Working through substitutions in a minibinder against a MarR-type protein

The surface covered by the binder was a mixed patch of strands, loops and neighbouring helices on a MarR-type helix-turn-helix protein from Sphingomonas. It offered exposed backbone, small nonpolar side chains and several arginines. All structures and binding outcomes described here were computed, not measured.

Target sequence: MSEDVGSIGDTLRRAAAMVAQRSAAALTDREVTLAESVLLRTLRDLGAVSPSVLAARMGLTRGAVTRLVDRLRAKRLVVRAAAGRDDRRYQTIALTGAGAVLIGTLLERIDASEAAIFGRLTAAERRDFDHLLRTVIAAACSRD

Starting binder, 63 residues: GRTVIVIPVSEKDTEVENLSPAAQRKVRFNDNMMRKAGYVLKKLQLGRDDDGRPVLFFRFEKQ

A model of the two together, with the target as the first chain:
């Protein structure tokens, strides 16, 4: 008989894996992996940001972000760049024009795949679920 | 939200107010593309990529 905490954690891990698998399948035959698409989406949401900011937002290590960035740079979907005097700390990552086009196209497919899953919940249930997930994320980021 | 796109330009493109015709075409293309997605171009800014090549930053905000 599983404990409530372990059961909830196991259920969360399984749900996350199954949603990710479905979203990755929506990207089959596309130019990027799901992880790469999440990085592109993060840049679309945040603009030009440092690898450290990307790592924090994505819940990944700096090394994992660096590998994703390097693969996306090889595909010419992102660049490392600095604006003039205002951005002298030029280690920011930004979308290229091609990157912006691609993620715009891919988001529709990913959103459709996820909507098919979360559409099984009522609007109230989705709102409560999102709130609870954000609470868990905040607790996991705490250094208490 | 806010987003940024970075596009390569030539070494001749030294001032935002005096961009080459090729760079101006890139500005129009990317502005139009993002406007269809609901974004408004707020600022163009010159910079350099990590290979030292000149680039143009497009800073957009969503309406």
């Amino acid at each position: 008989m599983s404990e409530d905490v372990g059961s909830i954690g196991d259920t969360l891990r399984r749900a996350a894996a199954m949603v990710a698998q479905r979203s990755a399948a929506a990207l089959t035959d596309r130019e990027v992996t799901l992880a790469e698409s999440v990085l592109l989406r993060t840049l679309r949401d945040l603009g030009a940001v440092s690898p450290s900011v990307l790592a924090a937002r994505m819940g990944l290590t700096r090394g994992a972000v660096t590998r994703l960035v390097d693969r996306l740079r090889a595909k010419r979907l992102v660049v490392r760049a600095a604006a003039g005097r205002d951005d002298r700390r030029y280690q920011t990552i930004a979308l290229t024009g091609a990157g912006a086009v691609l993620i715009g196209t891919l988001l529709e497919r990913i959103d459709a795949s996820e909507a098919a899953i979360f559409g099984r919940l009522t609007a109230a249930e989705r709102r409560d679920f999102d709130h609870l997930l954000r609470t868990v994320i905040a607790a996991a980021c705490s250094r208490d | 939200g806010r987003t940024v796109i970075v596009i390569p330009v030539s070494e001749k493109d030294t001032e935002v107010e005096n961009l080459s015709p090729a760079a101006q075409r890139k500005v129009r293309f990317n502005d139009n593309m993002m406007r269809k997605a609901g974004y408004v171009l707020k600022k163009l800014q010159l910079g350099r990529d990590d290979d030292g090549r000149p680039v143009l930053f497009f800073r957009f905000e969503k309406q």

The binder met this patch with three strands, a helix and a loop. Each variant was made from the best design so far, the working design, and compared with it.

The first variant was N30F, in the binder's helix, where the asparagine only grazed target G97. The modelled interface improved, and this became the working design. F30 packed against G97, although binder I5 lost its contact with target T96. Glycine leaves the backbone exposed, which probably gave the flat ring somewhere to rest.

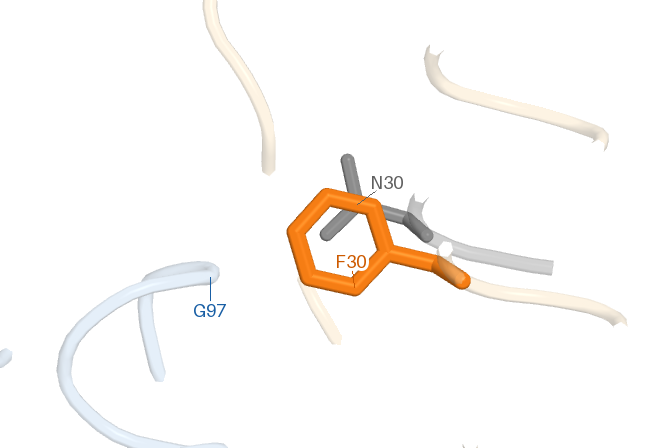
N30F beside target G97, with the old side chain in gray, the new one in orange and target residues in blue. Dashes in these pictures mark polar contacts in a single prediction; only those that persist from model to model count as bonds in the text.

Next came Q45E and R48M together, in the binder's second strand. Q45 had packed on target A83, and R48 had made a backbone hydrogen bond with target A82. The pair came out ahead in the prediction and was kept. Both contacts persisted, so they did not explain the gain. Making the binder less positive may have suited this arginine-rich region, but neither substitution could be credited separately.

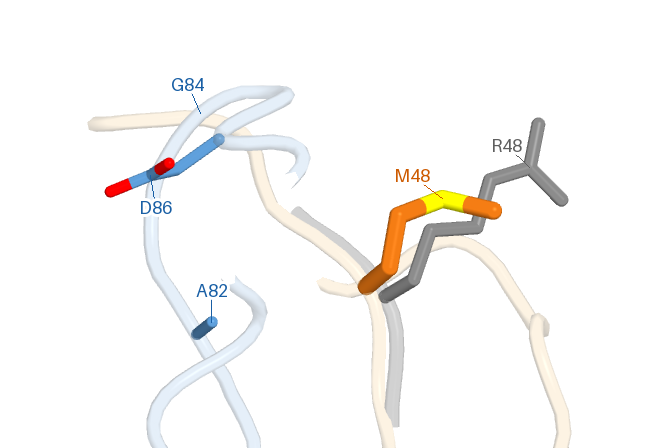
R48M with target A82, G84 and D86.

V6H replaced a first-strand valine that packed on target V79 and A94 and hydrogen-bonded through its backbone to L95. The variant scored far below the working design, and no reliable binding arrangement emerged. A larger, polar ring probably could not fit this nonpolar spot while the backbones stayed paired.

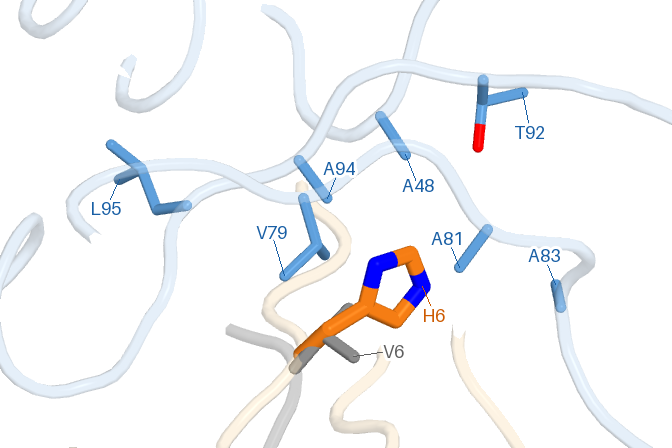
V6H among target residues including V79, A94 and L95.

At the binder's N-terminus, G1Q changed a residue that just brushed target D45. It was predicted to be harmless but brought no gain, so glycine stayed. Glutamine made equally little contact, suggesting that this end contributed little.

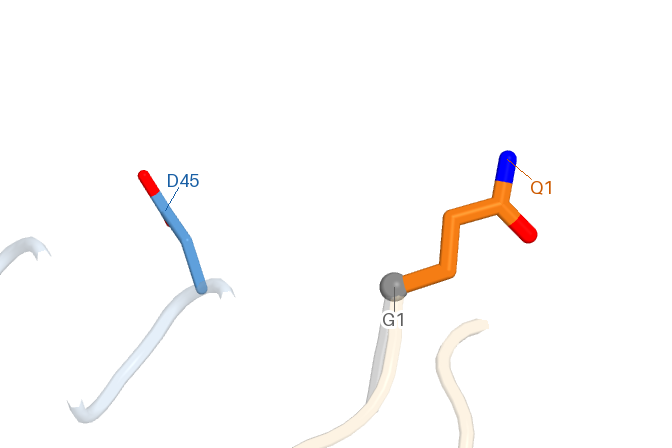
G1Q near target D45.

D50E lengthened an acidic loop residue that formed a salt bridge with target R73 and met R80 through packing and a backbone hydrogen bond. The prediction was essentially unchanged, and D50 was retained. Glutamate preserved all these contacts, so the site apparently accepted either length of acid.

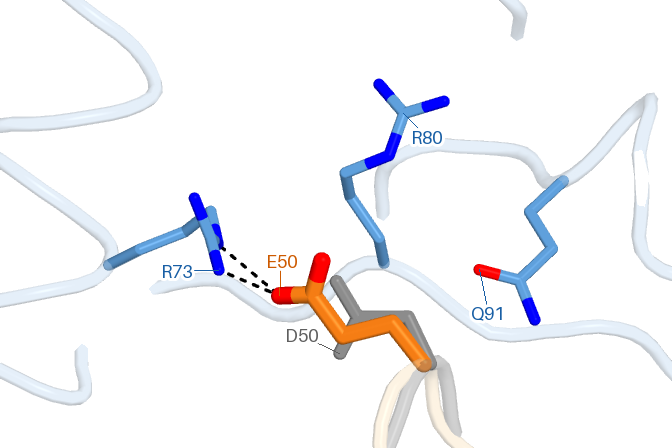
D50E with target R73, R80 and Q91.

Y39L exchanged a second-strand tyrosine that lightly touched target R44. The modelled interaction got weaker. Leucine had no consistent contact with the target. So marginal a loss hardly explained the result, and the tyrosine may also have supported the binder's own fold.

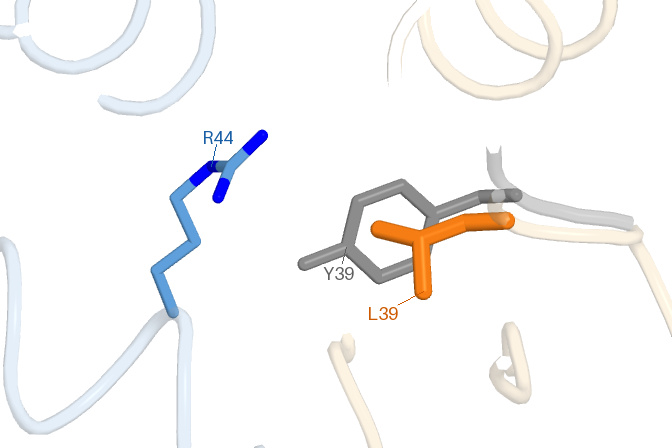
Y39L near target R44.

In the third strand, F57W enlarged a ring that lay across target A81, A82 and A83. The modelled interface deteriorated sharply. Tryptophan packed only on A81, while binder E45 lost its packing on A83 and binder L46 its backbone bond to G84. Binder F29 and F30 gained contacts with target V101, but binder R53 approached the similarly charged target R76. The bigger ring seemed to push the binder off the alanines.

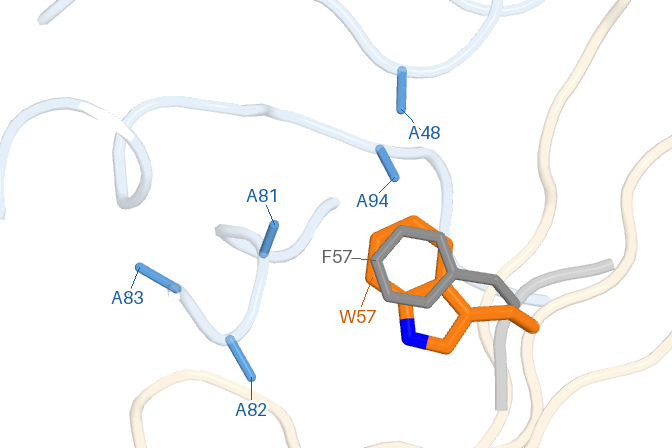
F57W with target residues including A81, A82 and A83.

I7N and D50W were tried together. Binder I7, in the first strand, had skimmed target G97, while D50 held the salt bridge to R73. This variant came out behind in the prediction. N7 hydrogen-bonded to the backbone of G97, and W50 kept the backbone bond to R80 while packing on target R80, A81, A82, R88, Y90 and Q91. Binder D51 formed salt bridges with R73 and R80, and F29 reached V101. However, binder V4 came away from target G47 and A48, and E45 from A83. The new contacts may have cost the original fit, though the blame could not be divided between the substitutions.

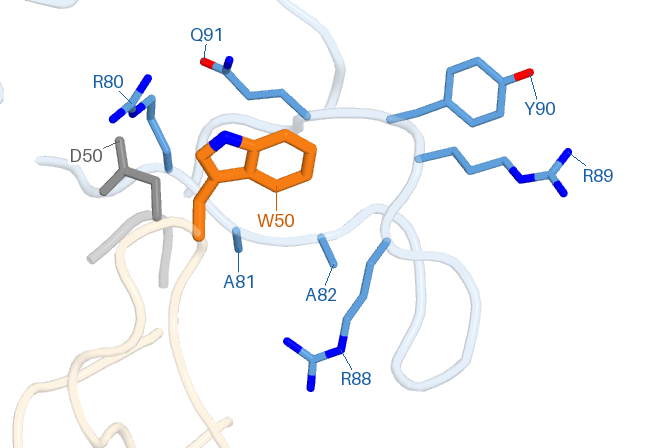
D50W with target residues including R80, R88, Y90 and Q91.

E45N altered the binder glutamate that packed on target A83. It was predicted to be very harmful, and asparagine kept no regular contact with the target. Since neutral glutamine had also reached A83, the shorter side chain was a likely cause, with the lost charge perhaps contributing.

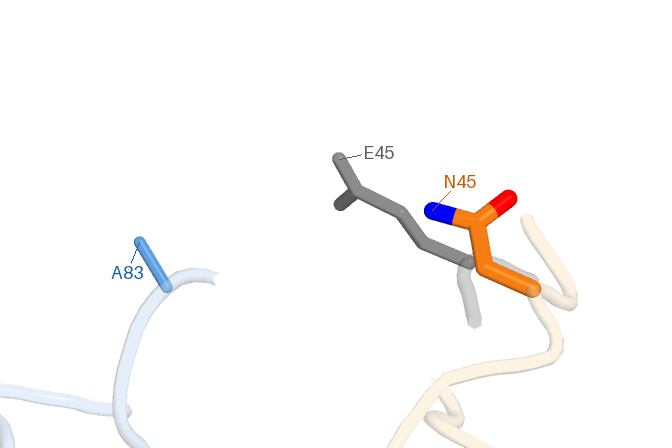
E45N near target A83.

G47F put a ring on the binder's second strand, where glycine had sat in light contact with target A82, A83 and G84. The variant fell far behind in the prediction and could not be placed on the target with confidence. With backbone bonds on either side of it, this position probably had no room for a bulky side chain.

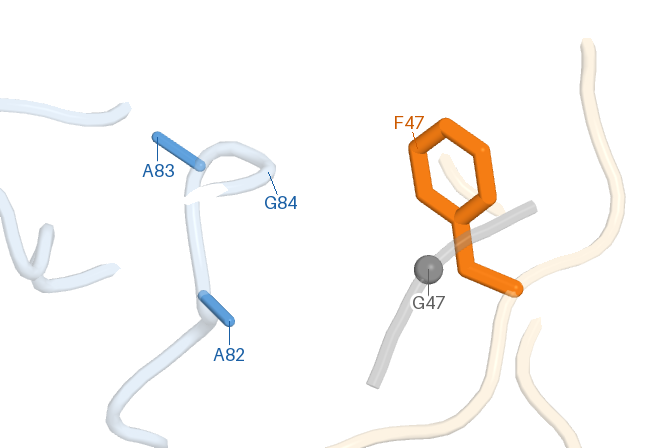
G47F with target A82, A83 and G84.

Another variant combined I7L, at the light contact with target G97, and L46K, where the binder's backbone bonded to target G84. It scored below the working design. Both contacts survived and binder F30 gained packing on V101, so the contacts offered no explanation. Extra positive charge or poorer strand stability were possibilities, but the two effects were not separated.

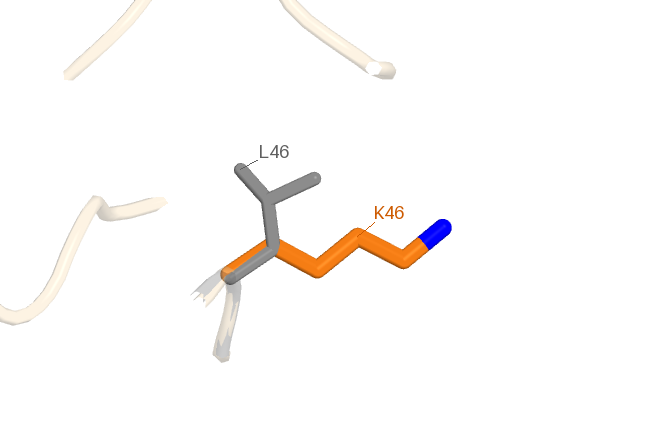
L46K, with no target residue close enough to be drawn.

F57H returned to the binder ring covering target A81 to A83. The modelled interaction got much weaker, with no dependable placement of the binder. Taken with F57W, this suggested that the alanines favored a nonpolar ring of phenylalanine's size: histidine was smaller and more polar, and tryptophan bulkier.

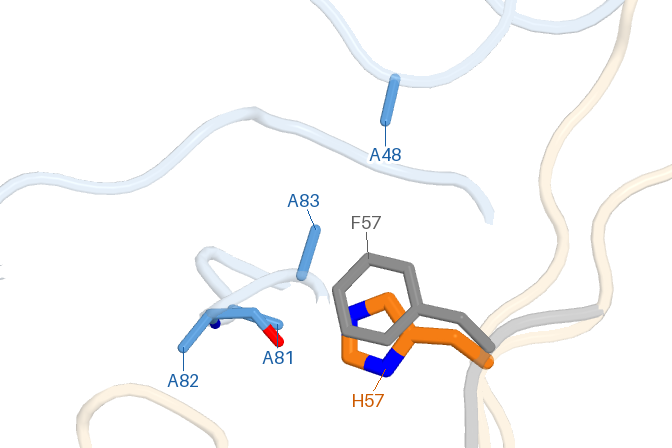
F57H with target A48, A81, A82 and A83.

P8W replaced a first-strand proline that had no lasting contact with the target. It was predicted to be helpful and joined the working design. W8 packed on target R76, V79 and T96. Binder T3 gained a hydrogen bond to the backbone of target L43, and F29 packed on V101, while binder R2 lost a backbone bond to target G47. The broad ring probably covered unused surface, and removing proline may also have made the strand more regular.

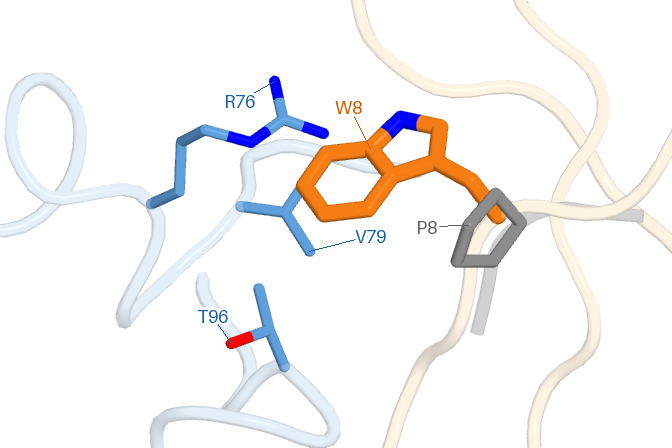
P8W with target R76, V79 and T96.

D49L changed a second-strand aspartate that only brushed target V79, R80, A81 and Q91. The variant scored far below the working design. Leucine packed on V79, but the binder lost the T3 bond to L43 and the F29 contact with V101. The aspartate may have mattered for its charge near the arginines or for shaping the adjoining loop.

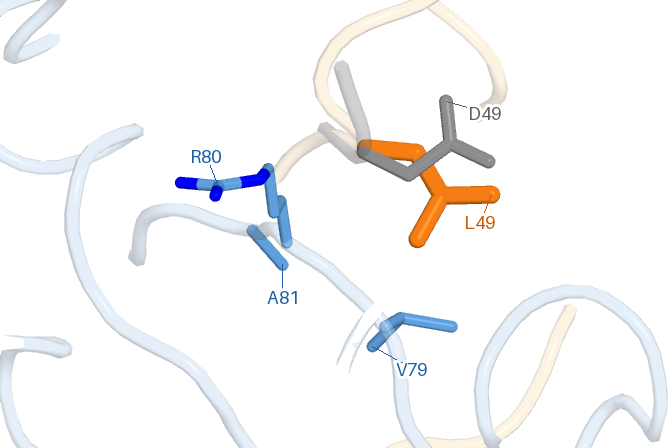
D49L with target V79, R80 and A81.

V4Y and D49W enlarged both the first-strand valine that packed on target G47 and A48 and that same lightly touching aspartate. The modelled interface deteriorated severely, leaving no trustworthy arrangement of the complex. Either ring could have crowded the interface, and losing D49 alone might have been enough, so little could be concluded about position 4.

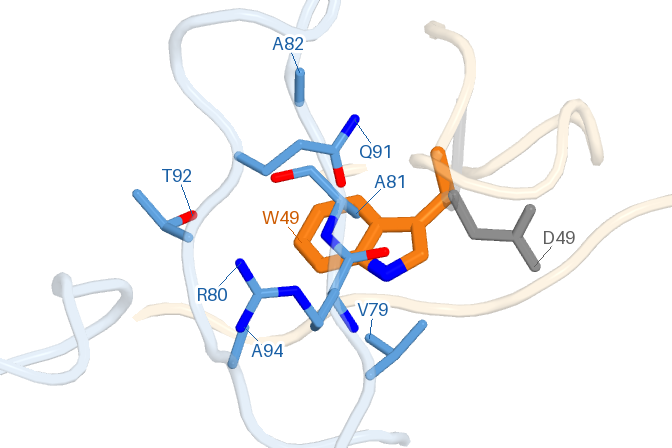
D49W, with the variant laid onto the earlier design's pose, among target residues including V79, R80, A81 and Q91.

I7L was then paired with D49N, again at the binder's glancing contacts with target G97 and the region around R80. The pair came out far behind in the prediction. L7 still skimmed G97, and N49 stayed near V79 to A81 but not Q91. As with D49L, the T3 bond to L43 and the F29 contact with V101 disappeared. Asparagine is close to aspartate in shape, which pointed toward a role for the charge, although I7L may have contributed.

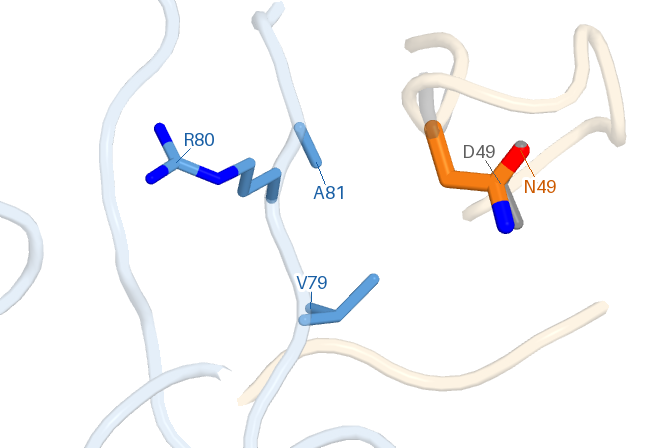
D49N with target V79, R80 and A81.

I5Y and F29W enlarged a binder strand residue packed on target A100 and a helix residue packed on target V101. Together they were predicted to be strongly harmful. Y5 packed on L95 and A100 and binder D49 on V79, but W29 scarcely reached V101. Binder T3 lost its bond to L43 and its packing on R44, and M33 lost A100. One or both larger rings probably crowded the binder away from the target's helices.

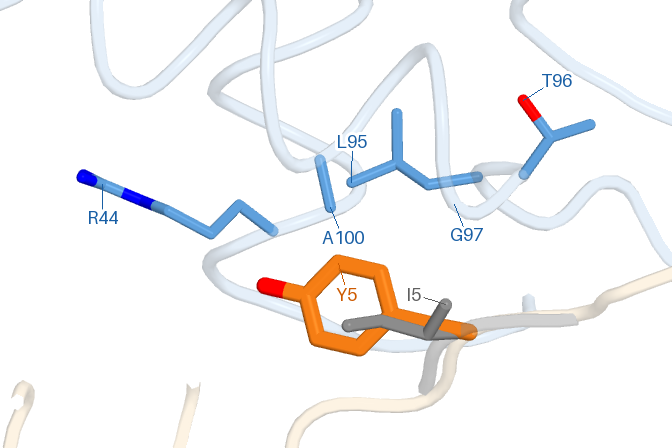
I5Y with target residues including R44, L95 and A100.

The best design overall carried P8W, N30F, Q45E and R48M. It scored far above the starting binder, and its interface was predicted with confidence.

Final sequence: GRTVIVIWVSEKDTEVENLSPAAQRKVRFFDNMMRKAGYVLKKLELGMDDDGRPVLFFRFEKQ

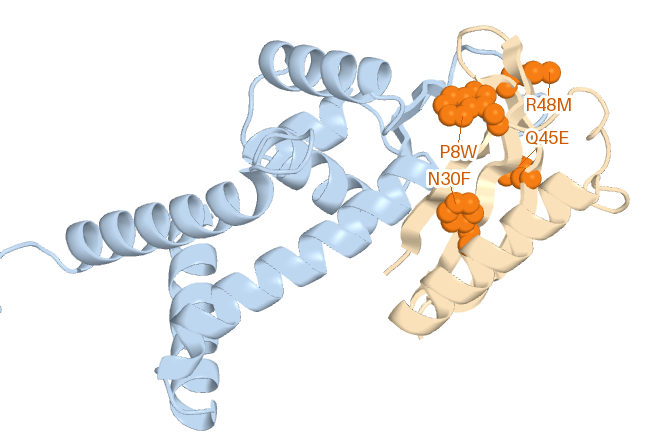
The whole final complex, with the target in pale blue, the binder in pale orange and side chains that differ from the start as orange spheres.

For this target, the predictions favored close backbone pairing supported by well-fitted nonpolar side chains. Binder V6 bonded to the backbone of target L95 and G97, while binder L46, M48 and D50 bonded to target G84, A82 and R80. The tight spots favored valine at binder position 6, glycine at 47 and phenylalanine at 57. Added aromatic bulk was favored at 8, against target R76, V79 and T96, and at 30, over G97. Binder T3, V4, I5, F29 and M33 completed the cover around target R44, A48, A100 and V101.

Near the target's arginines, the predictions favored keeping aspartate at binder position 49, either acid at 50, and a side chain long enough to reach A83 at 45. They argued against rings at 6 or 47, tryptophan or histidine at 57, and leucine at 39 or 49. Neither an extra contact nor an apparently idle residue was a safe guide without checking how the rest of the modelled interface responded.